Reading a Nanobody Interface on a Bacterial YCII Protein

How does a small antibody domain hold a surface that is greasy in one place and charged in the next? The target here is a YCII protein from Bacteria. Its site joins a strand, Ser76 to Trp81, to nearby helices. Trp78 offers a broad aromatic face, while Lys65 and Lys77 carry positive charge and Glu15, Asp58, Asp61 and Glu79 carry negative charge. A binder must cover the greasy parts without leaving charges badly matched.

Target sequence: MKFAVIIEYGPDKQEVKAHHPAHREYLHRFLENGQLRAAGSFAEDAGSLWILDAEGADAVDKIVKSHPYVKAGVLSKWEIWPMAFWMAQEAMDAS

The binder is a nanobody, numbered sequentially along its chain.

Starting binder sequence: QVQLVESGGGSVQAGGSLRLSCAASGVIPSIERMGWFRQAPGKQREFVAAIDLGDGSKYYADSVKGRFTITRDNAKNTMYLQMDSLKPEDTAVYYCNALAAGSYYSYEIYWGQGTQVTVSS

The two are predicted to dock like this:
């Protein structure tokens, strides 16, 4: 099942930037294991969107709570939404 | 809205102790975790300690483990940080935060205004 994780960065954009290498490394693990189906950043450093394939919302919850941004307290808010339908261009994944 | 107010900051000499408090007030839906972070001049904000309000689990940064103790008073919605064996390197503004859970996997992080801790050599 796919889940949308919608993330709002906190007001201290320099602290978010300081943790960006750890963030990329963390997400790369889930890209490599096939769970991270898509990820993107919102304009103006507002936040990001992750699409994760997982067994349930509790599994996604654990993944998000272990993320470097959450551990560092640089986020204002995040939400996990179960997806009933999604469509993506297969060639972009190239996995 | 959750409001967090830190208190207990001040100046002490090296080897001394301070006790920080963080009181949570306002409309408090479900706080899952409270924690302390600090920021020294010219440095990144760093994690210090946290407590999970569900099972009482406590987490500490390696730099403070054995010297700092986090506790909570559920009746007062207050978290404490006991800081012992203070070093000049502990000088920073200390911030408390809270992770609040809303409906269906919705989370917000609230921050206090900060309290200054100064440790003189």
């Amino acid at each position: 099942m796919k889940f949308a994780v919608i993330i709002e960065y906190g007001p201290d954009k320099q602290e978010v930037k300081a943790h960006h290498p750890a963030h990329r490394e963390y997400l790369h693990r889930f890209l490599e294991n096939g769970q991270l189906r898509a990820a993107g950043s919102f304009a103006e450093d507002a936040g990001s969107l992750w699409i994760l394939d997982a067994e349930g919302a509790d599994a996604v919850d654990k993944i998000v709570k272990s993320h470097p941004y959450v551990k560092a307290g640089v986020l204002s808010k995040w939400e996990i939404w179960p997806m009933a339908f999604w469509m993506a261009q297969e060639a972009m994944d190239a996995s | 809205q959750v409001q967090l107010v830190e208190s207990g900051g001040g100046s002490v000499q090296a080897g001394g102790s301070l006790r920080l408090s963080c009181a949570a007030s306002g409309v408090i839906p479900s706080i899952e975790r409270m924690g302390w972070f600090r920021q020294a001049p010219g440095k990144q904000r760093e994690f210090v300690a946290a407590i999970d309000l569900g099972d009482g689990s406590k987490y500490y940064a390696d730099s403070v483990k054995g010297r700092f103790t986090i506790t909570r008073d559920n009746a007062k919605n207050t978290m404490y940080l006991q800081m012992d064996s203070l070093k000049p390197e502990d000088t920073a503004v200390y911030y408390c935060n809270a992770l609040a859970a809303g409906s269906y996997y919705s989370y917000e992080i609230y921050w206090g205004q900060g309290t200054q801790v100064t440790v003189s050599s």

All structures and binding outcomes here are computed from predicted interfaces; none has been measured. Each mutant is compared with the parent sequence, meaning the best design so far, and replaces it only if it comes out ahead.

1. Q: In CDR3, binder Tyr105 packs on target Ala57, Asp58, Asp61 and Ile80, hydrogen-bonds to Asp58, and pairs backbone to backbone with Ile80. Its neighbor Ser106 makes only slight contact with Lys77, Trp78 and Glu79. What happens with Tyr105Trp and Ser106Val together?
A: The mutant falls far behind in the prediction, and the parent sequence stays. The model no longer places these residues with confidence, so there are no new contacts to read. Trp is bulkier than Tyr and lacks its hydroxyl, which may matter here, but the pair was not separated.

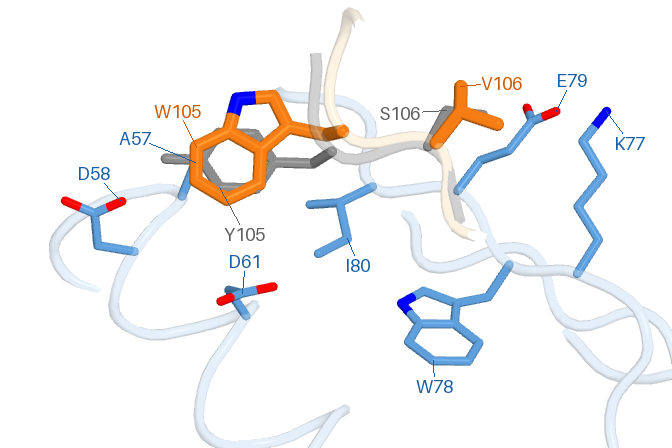
Tyr105Trp and Ser106Val near target Ala57, Asp58, Asp61, Lys77, Trp78, Glu79 and Ile80; old side chains are gray, new ones orange and target residues blue. In every panel, a dashed line is a polar contact in that particular model; the text goes by what most predictions agree on, which may be fewer bonds.

2. Q: Phe keeps the ring of Tyr but drops the hydroxyl. Tyr105Phe is joined by Ile109Leu, also in CDR3, where Ile109 packs on target Gly73 and Trp78 and pairs through its backbone with Ser76. Does the ring suffice?
A: This mutant is a poorer predicted binder, so the parent sequence is kept. Phe105 still packs on Ala57 and Ile80 but loses Asp58 entirely, while Leu109 loses Trp78. The missing polar contact with Asp58 is a likely part of the cost, though Leu109 may share it.

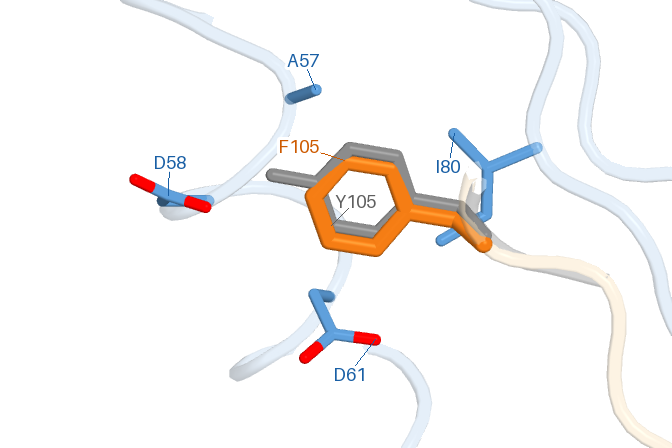
Tyr105Phe beside target Ala57, Asp58, Asp61 and Ile80.

3. Q: Now the side chain at 105 is removed altogether, with Tyr105Gly, and Ile109Val trims the residue that touches Gly73, Trp78 and Ser76. Can the backbone carry the load?
A: The pair is predicted to destabilize the complex strongly, and the parent sequence stands. Neither residue is placed with confidence. Gly offers no side chain to cover Ala57 and Ile80 or to reach Asp58, which probably hurts; the share due to Val109 is unknown.

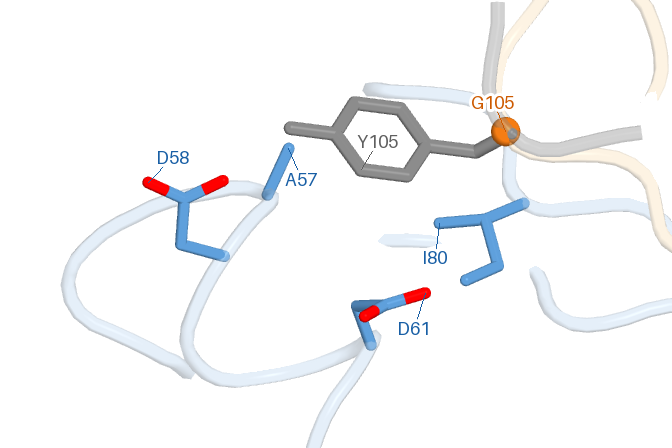
Tyr105Gly beside target Ala57, Asp58, Asp61 and Ile80.

4. Q: Binder Leu99, in CDR3, packs on target Trp78, and Ser106 sits lightly near Lys77, Trp78 and Glu79. What do Leu99Gln and Ser106Arg do to this patch?
A: The mutant is inferior by the computed score and is not carried forward. Gln99 still packs on Trp78. Arg106 gains a salt bridge with Glu79 but also sits close to Lys77, a like charge. That repulsion may offset the gain, and a polar Gln is a weaker match for an aromatic surface.

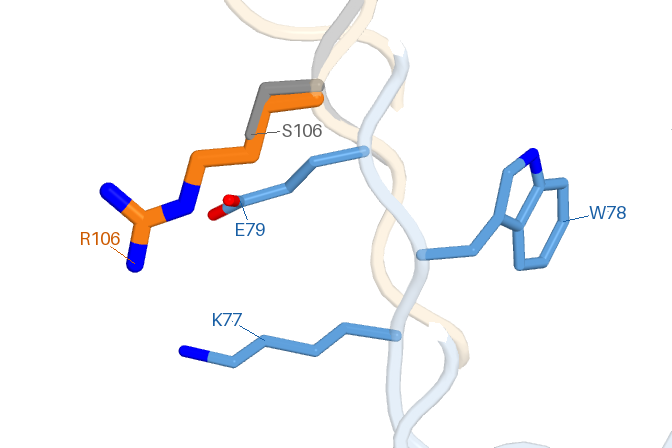
Ser106Arg beside target Lys77, Trp78 and Glu79.

5. Q: Binder Glu32, in CDR1, forms a salt bridge with target Lys65, and Leu99 packs on Trp78. Glu32Trp gives up the charge pair, while Leu99Ile changes only the shape of a greasy side chain. Is that a fair trade?
A: The mutant comes out ahead in the prediction and becomes the parent sequence. Trp32 packs on Lys65, Val70 and Trp78, and Ile99 keeps its contact with Trp78. Elsewhere, Glu108 loses Lys77 and Trp111 loses Gly73. The wide aromatic surface of Trp32 plausibly outweighs the lost salt bridge, though Ile99 arrived with it.

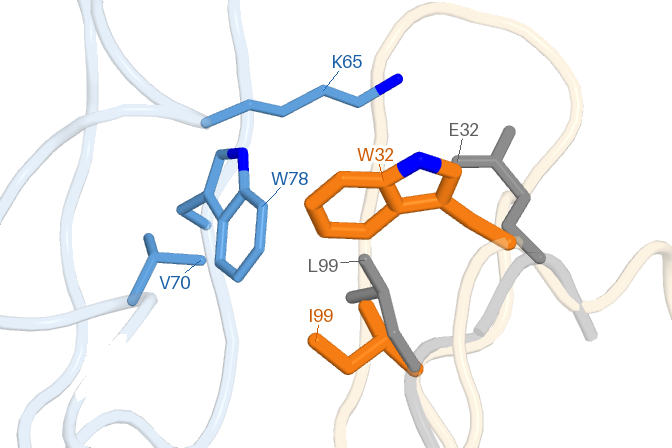
Glu32Trp and Leu99Ile beside target Lys65, Val70 and Trp78.

6. Q: With Trp32 and Ile99 in place, Tyr105Phe and Ile109Leu return. Tyr105 has the same contacts as before, and Ile109 now packs on Ser76 and Trp78. Does the new background change the answer?
A: It does not: the mutant is predicted to bind worse, and the parent sequence remains. Phe105 again loses Asp58. Leu109 reaches Gly73, Leu75 and Ser76 but gives up Trp78. The lost polar contact again looks costly, yet the two substitutions are still paired.

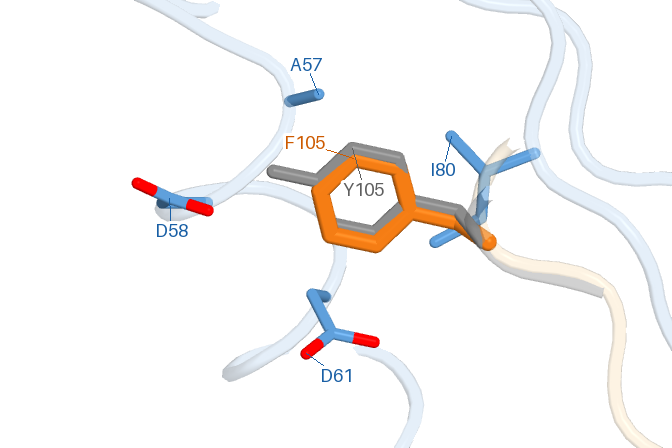
Tyr105Phe beside target Ala57, Asp58, Asp61 and Ile80, in the later background.

7. Q: Binder Tyr104 packs on target Pro82, next to the busy Tyr105. What follows from Tyr104Leu with Tyr105His, which replaces one aromatic ring with an aliphatic chain and the other with a smaller, polar ring?
A: The prediction puts this mutant far behind, so nothing is carried forward. Confidence in the placement of both residues is lost. His has less surface than Tyr to cover Ala57 and Ile80, a possible reason, but Leu104 cannot be cleared.

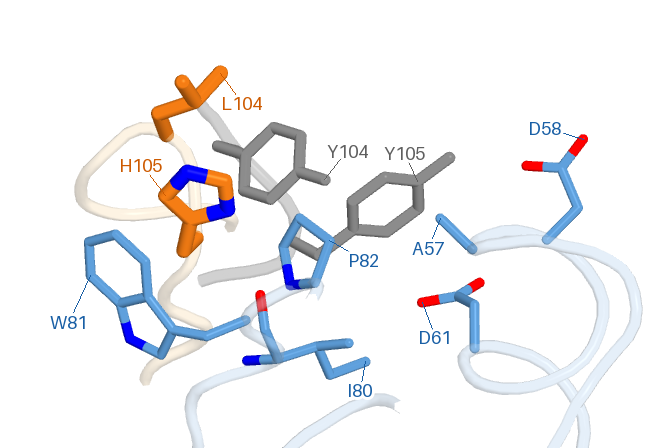
Tyr104Leu and Tyr105His beside target Ala57, Asp58, Asp61, Ile80, Trp81 and Pro82.

8. Q: Trp32 packs on target Lys65, Val70 and Trp78. Trp32Glu restores the original acid, and Ile109Tyr puts a large ring where Ile packs on Ser76 and Trp78. Can the interface absorb both?
A: By the score this mutant is greatly inferior, and the parent sequence keeps Trp32 and Ile109. No dependable contacts remain to compare. Glu32 was tolerated in the starting design, so the bulk of Tyr109 is a reasonable suspect, though not a proven one.

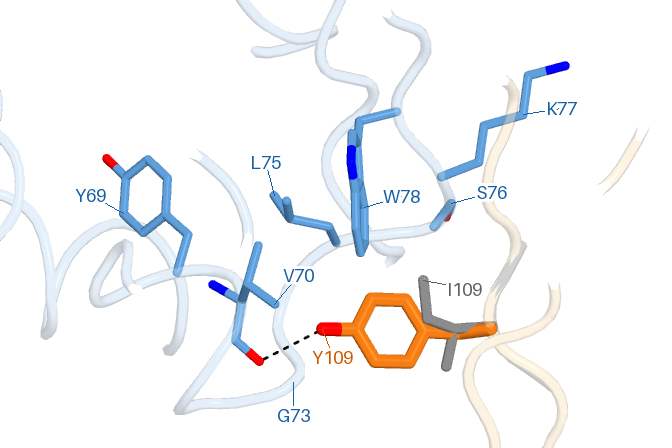
Ile109Tyr near target Tyr69, Val70, Gly73, Leu75, Ser76, Lys77 and Trp78.

9. Q: Binder Gly102 has no steady contact with the target, and Ser106 only grazes Lys77, Trp78 and Glu79. What do two greasy replacements, Gly102Ile and Ser106Ile, bring?
A: The pair is predicted to stabilize the complex, and both substitutions join the parent sequence. Ile106 packs on Glu79, while Ile102 still has no steady contact. Nearby, Glu108 gains packing and a salt bridge with Lys77, and Tyr104 loses Pro82. The larger side chain at 106 and the new charge pair may both help; the role of Ile102 is unclear.

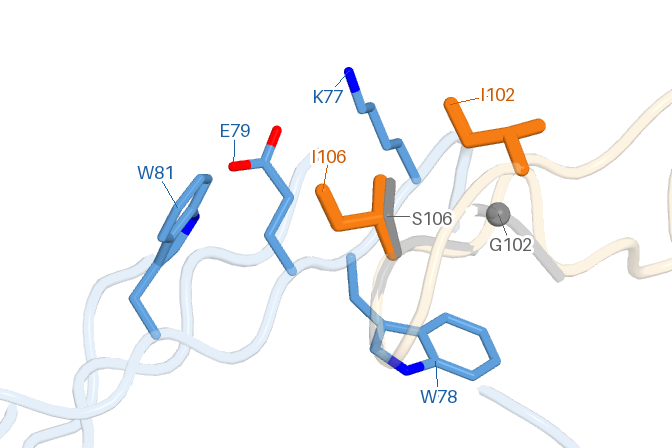
Gly102Ile and Ser106Ile near target Lys77, Trp78, Glu79 and Trp81.

10. Q: Tyr105 still holds Ala57, Asp58, Asp61 and Ile80, and Glu108 now packs on and salt-bridges Lys77. How do Tyr105Pro and Glu108His fare?
A: They make a much poorer predicted binder, and the parent sequence is unchanged. The model cannot settle either residue at the site. Pro lacks the aromatic ring and hydroxyl of Tyr, and His lacks the negative charge that Glu offers Lys77. Either loss could contribute.

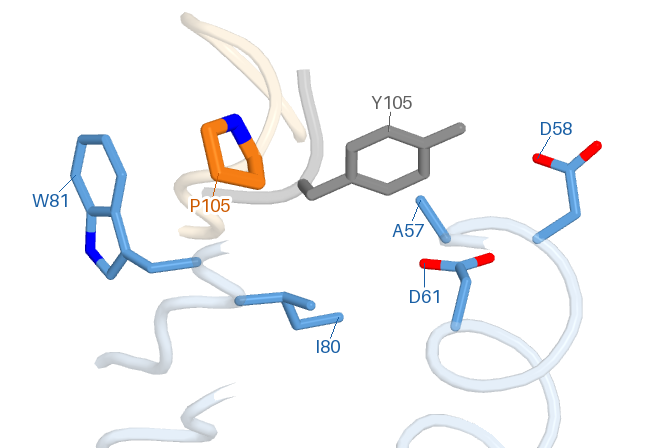
Tyr105Pro near target Ala57, Asp58, Asp61, Ile80 and Trp81.

11. Q: Binder Tyr107 hydrogen-bonds to target Asp61 and Lys65, packs on Lys65 and Trp78, and pairs with Trp78 through its backbone. Ile109 packs on Leu75, Ser76 and Trp78 and pairs with Ser76. What do Tyr107Gln and Ile109Val cost or gain?
A: The mutant is predicted to bind far worse and is set aside. Gln107 keeps Trp78 but loses Asp61 and Lys65. Val109 keeps only Ser76, and Tyr105 loses its contacts with Asp58 and Asp61. Losing an aromatic ring at 107 probably matters, but this pair alone cannot prove it.

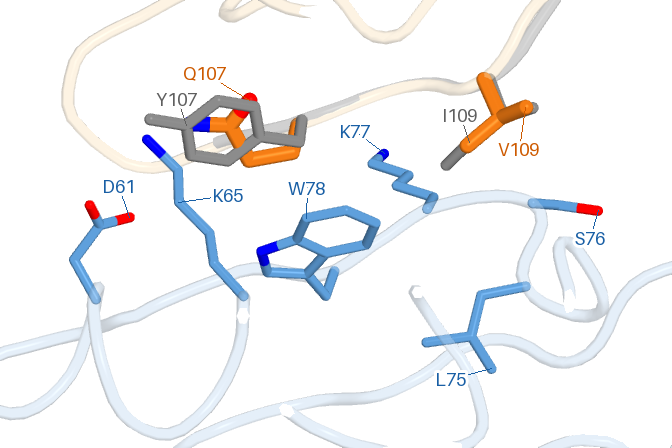
Tyr107Gln and Ile109Val near target Asp61, Lys65, Leu75, Ser76, Lys77 and Trp78.

12. Q: If 107 keeps an aromatic ring, is that enough? Tyr107Trp replaces the residue that bonds to Asp61 and Lys65, and Ile102Gln alters a position with no steady contact.
A: The mutant comes out behind, though not by the widest margins, and the parent sequence holds. Trp107 still packs on Lys65 and Trp78 but loses both side-chain hydrogen bonds. Tyr105 also moves off Ala57 and Asp58 toward Trp81 and Pro82. The lost polar contacts are a likely reason, with some doubt left by Gln102.

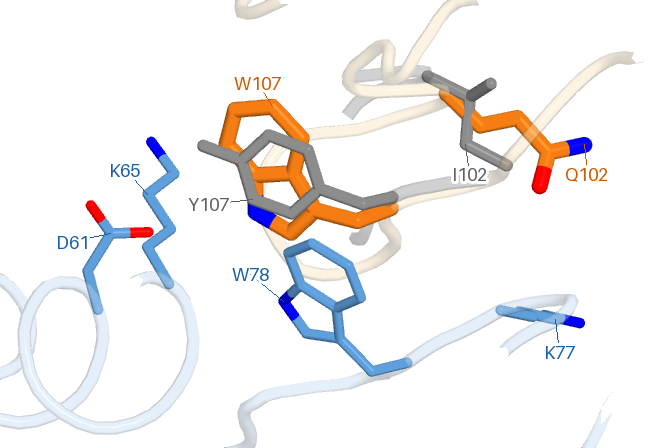
Ile102Gln and Tyr107Trp near target Asp61, Lys65, Lys77 and Trp78.

13. Q: Ile109Val comes back, this time with Ala100Val. Ala100 has no steady target contact, while Ile109 packs on Leu75, Ser76 and Trp78. Does a slimmer 109 work in this company?
A: This mutant is a better predicted binder, and both substitutions enter the parent sequence. Val109 keeps its backbone pairing with Ser76 but packs on that residue alone; Val100 still touches nothing steadily, and Ile106 gains Trp81. The contacts do not clearly explain the gain, and credit cannot be divided.

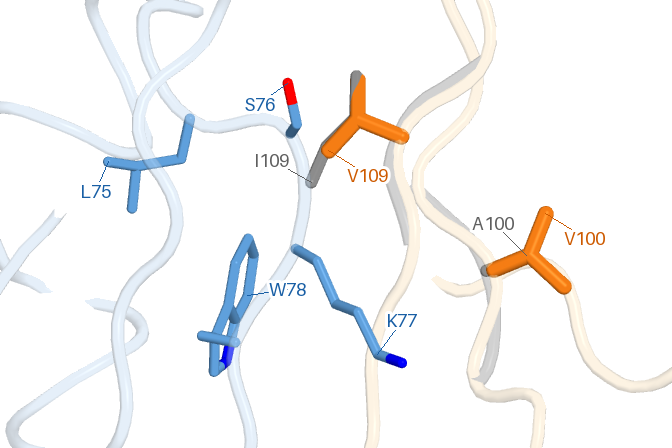
Ala100Val and Ile109Val near target Leu75, Ser76, Lys77 and Trp78.

14. Q: Ile99 packs on target Trp78, and Tyr107 packs on Asp61, Lys65 and Trp78 while hydrogen-bonding to the first two. What if both become Leu, as Ile99Leu and Tyr107Leu?
A: The pair is predicted to destabilize the complex severely, so the parent sequence stays. Neither Leu settles into a trustworthy position. Leu99 was acceptable in the starting design, which points toward 107, where Leu has neither the ring nor the hydroxyl of Tyr.

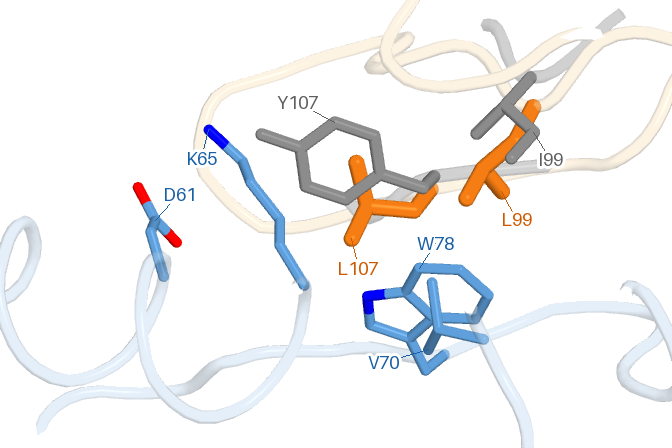
Ile99Leu and Tyr107Leu near target Asp61, Lys65, Val70 and Trp78.

15. Q: Ile28 in CDR1 and Asp55 in CDR2 have no steady contact with the target. Do Ile28Val and Asp55Ser matter?
A: The mutant scores about level with the parent sequence in the prediction, which is therefore retained. Neither new residue gains a steady contact, in keeping with the small effect.

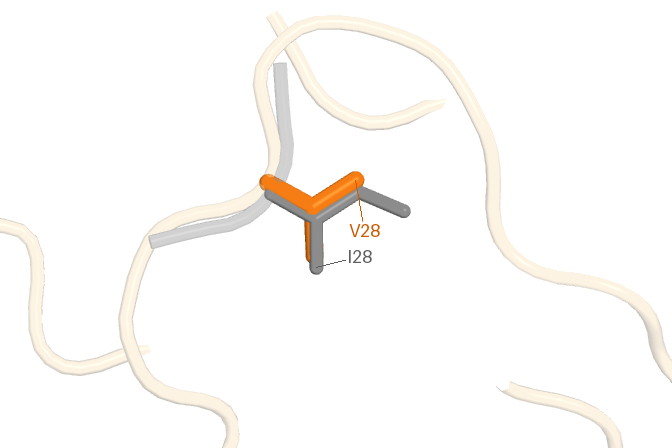
Ile28Val, with no target residue close enough to be drawn.

16. Q: Tyr105 keeps its full set of contacts, and Ile106 packs on Glu79 and Trp81. What do Tyr105Phe and Ile106Asp do together?
A: The mutant is inferior by a large computed margin, and the parent sequence is kept. Phe105 retains its packing and backbone pairing but not the hydrogen bond to Asp58. Asp106 gains a salt bridge with Lys77, loses Trp81, and sits near Glu79, a like charge. That repulsion and the lost greasy surface may both weigh against it.

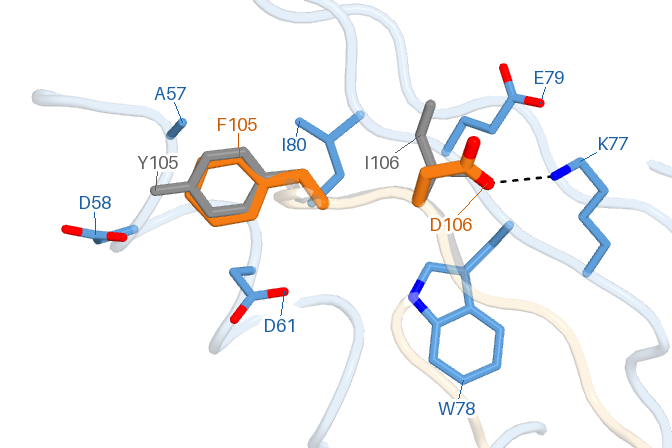
Tyr105Phe and Ile106Asp near target Ala57, Asp58, Asp61, Lys77, Trp78, Glu79 and Ile80.

The overall best is the parent sequence from mutant 13, carrying Glu32Trp, Leu99Ile, Ala100Val, Gly102Ile, Ser106Ile and Ile109Val. It is predicted to bind far better than the starting design.

Final binder sequence: QVQLVESGGGSVQAGGSLRLSCAASGVIPSIWRMGWFRQAPGKQREFVAAIDLGDGSKYYADSVKGRFTITRDNAKNTMYLQMDSLKPEDTAVYYCNAIVAISYYIYEVYWGQGTQVTVSS

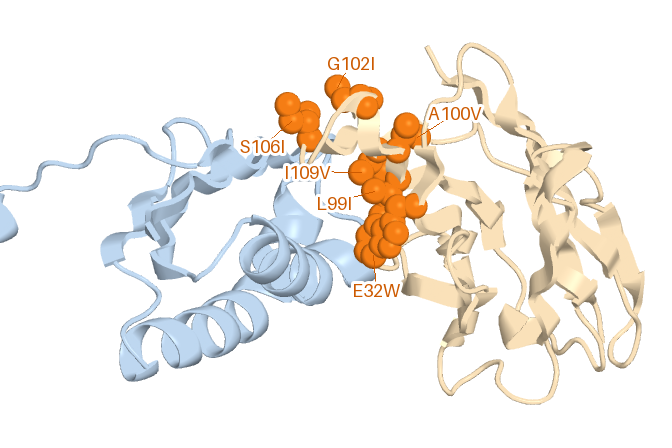
The whole final complex, with the target pale blue, the binder pale orange, and side chains that differ from the start shown as orange spheres.

What does this target want from a binder? The predictions favor an aromatic residue at 32, where Trp covers Lys65, Val70 and Trp78, and an aliphatic one at 99 against Trp78. They favor Tyr at 105 and 107, because each combines a ring with hydrogen bonding: 105 to Asp58, 107 to Asp61 and Lys65. Every replacement tried at these two positions falls behind, though always with a partner substitution.

At 106, between Lys77 and Glu79, greasy Ile is favored, while Arg and Asp each meet a like charge and sit in losing pairs. Glu108 suits Lys77. At 109, Ile and Val both appear in leading designs, while Leu and Tyr appear only in mutants that fall behind. Framework residues also contribute, including Arg45, whose backbone bonds to Glu15, but they were never varied.

The predictions advise against stripping the ring or hydroxyl from 105 and 107, placing a charge at 106, or adding bulk at 109. Because substitutions came in pairs, these are well-founded suspicions rather than isolated effects.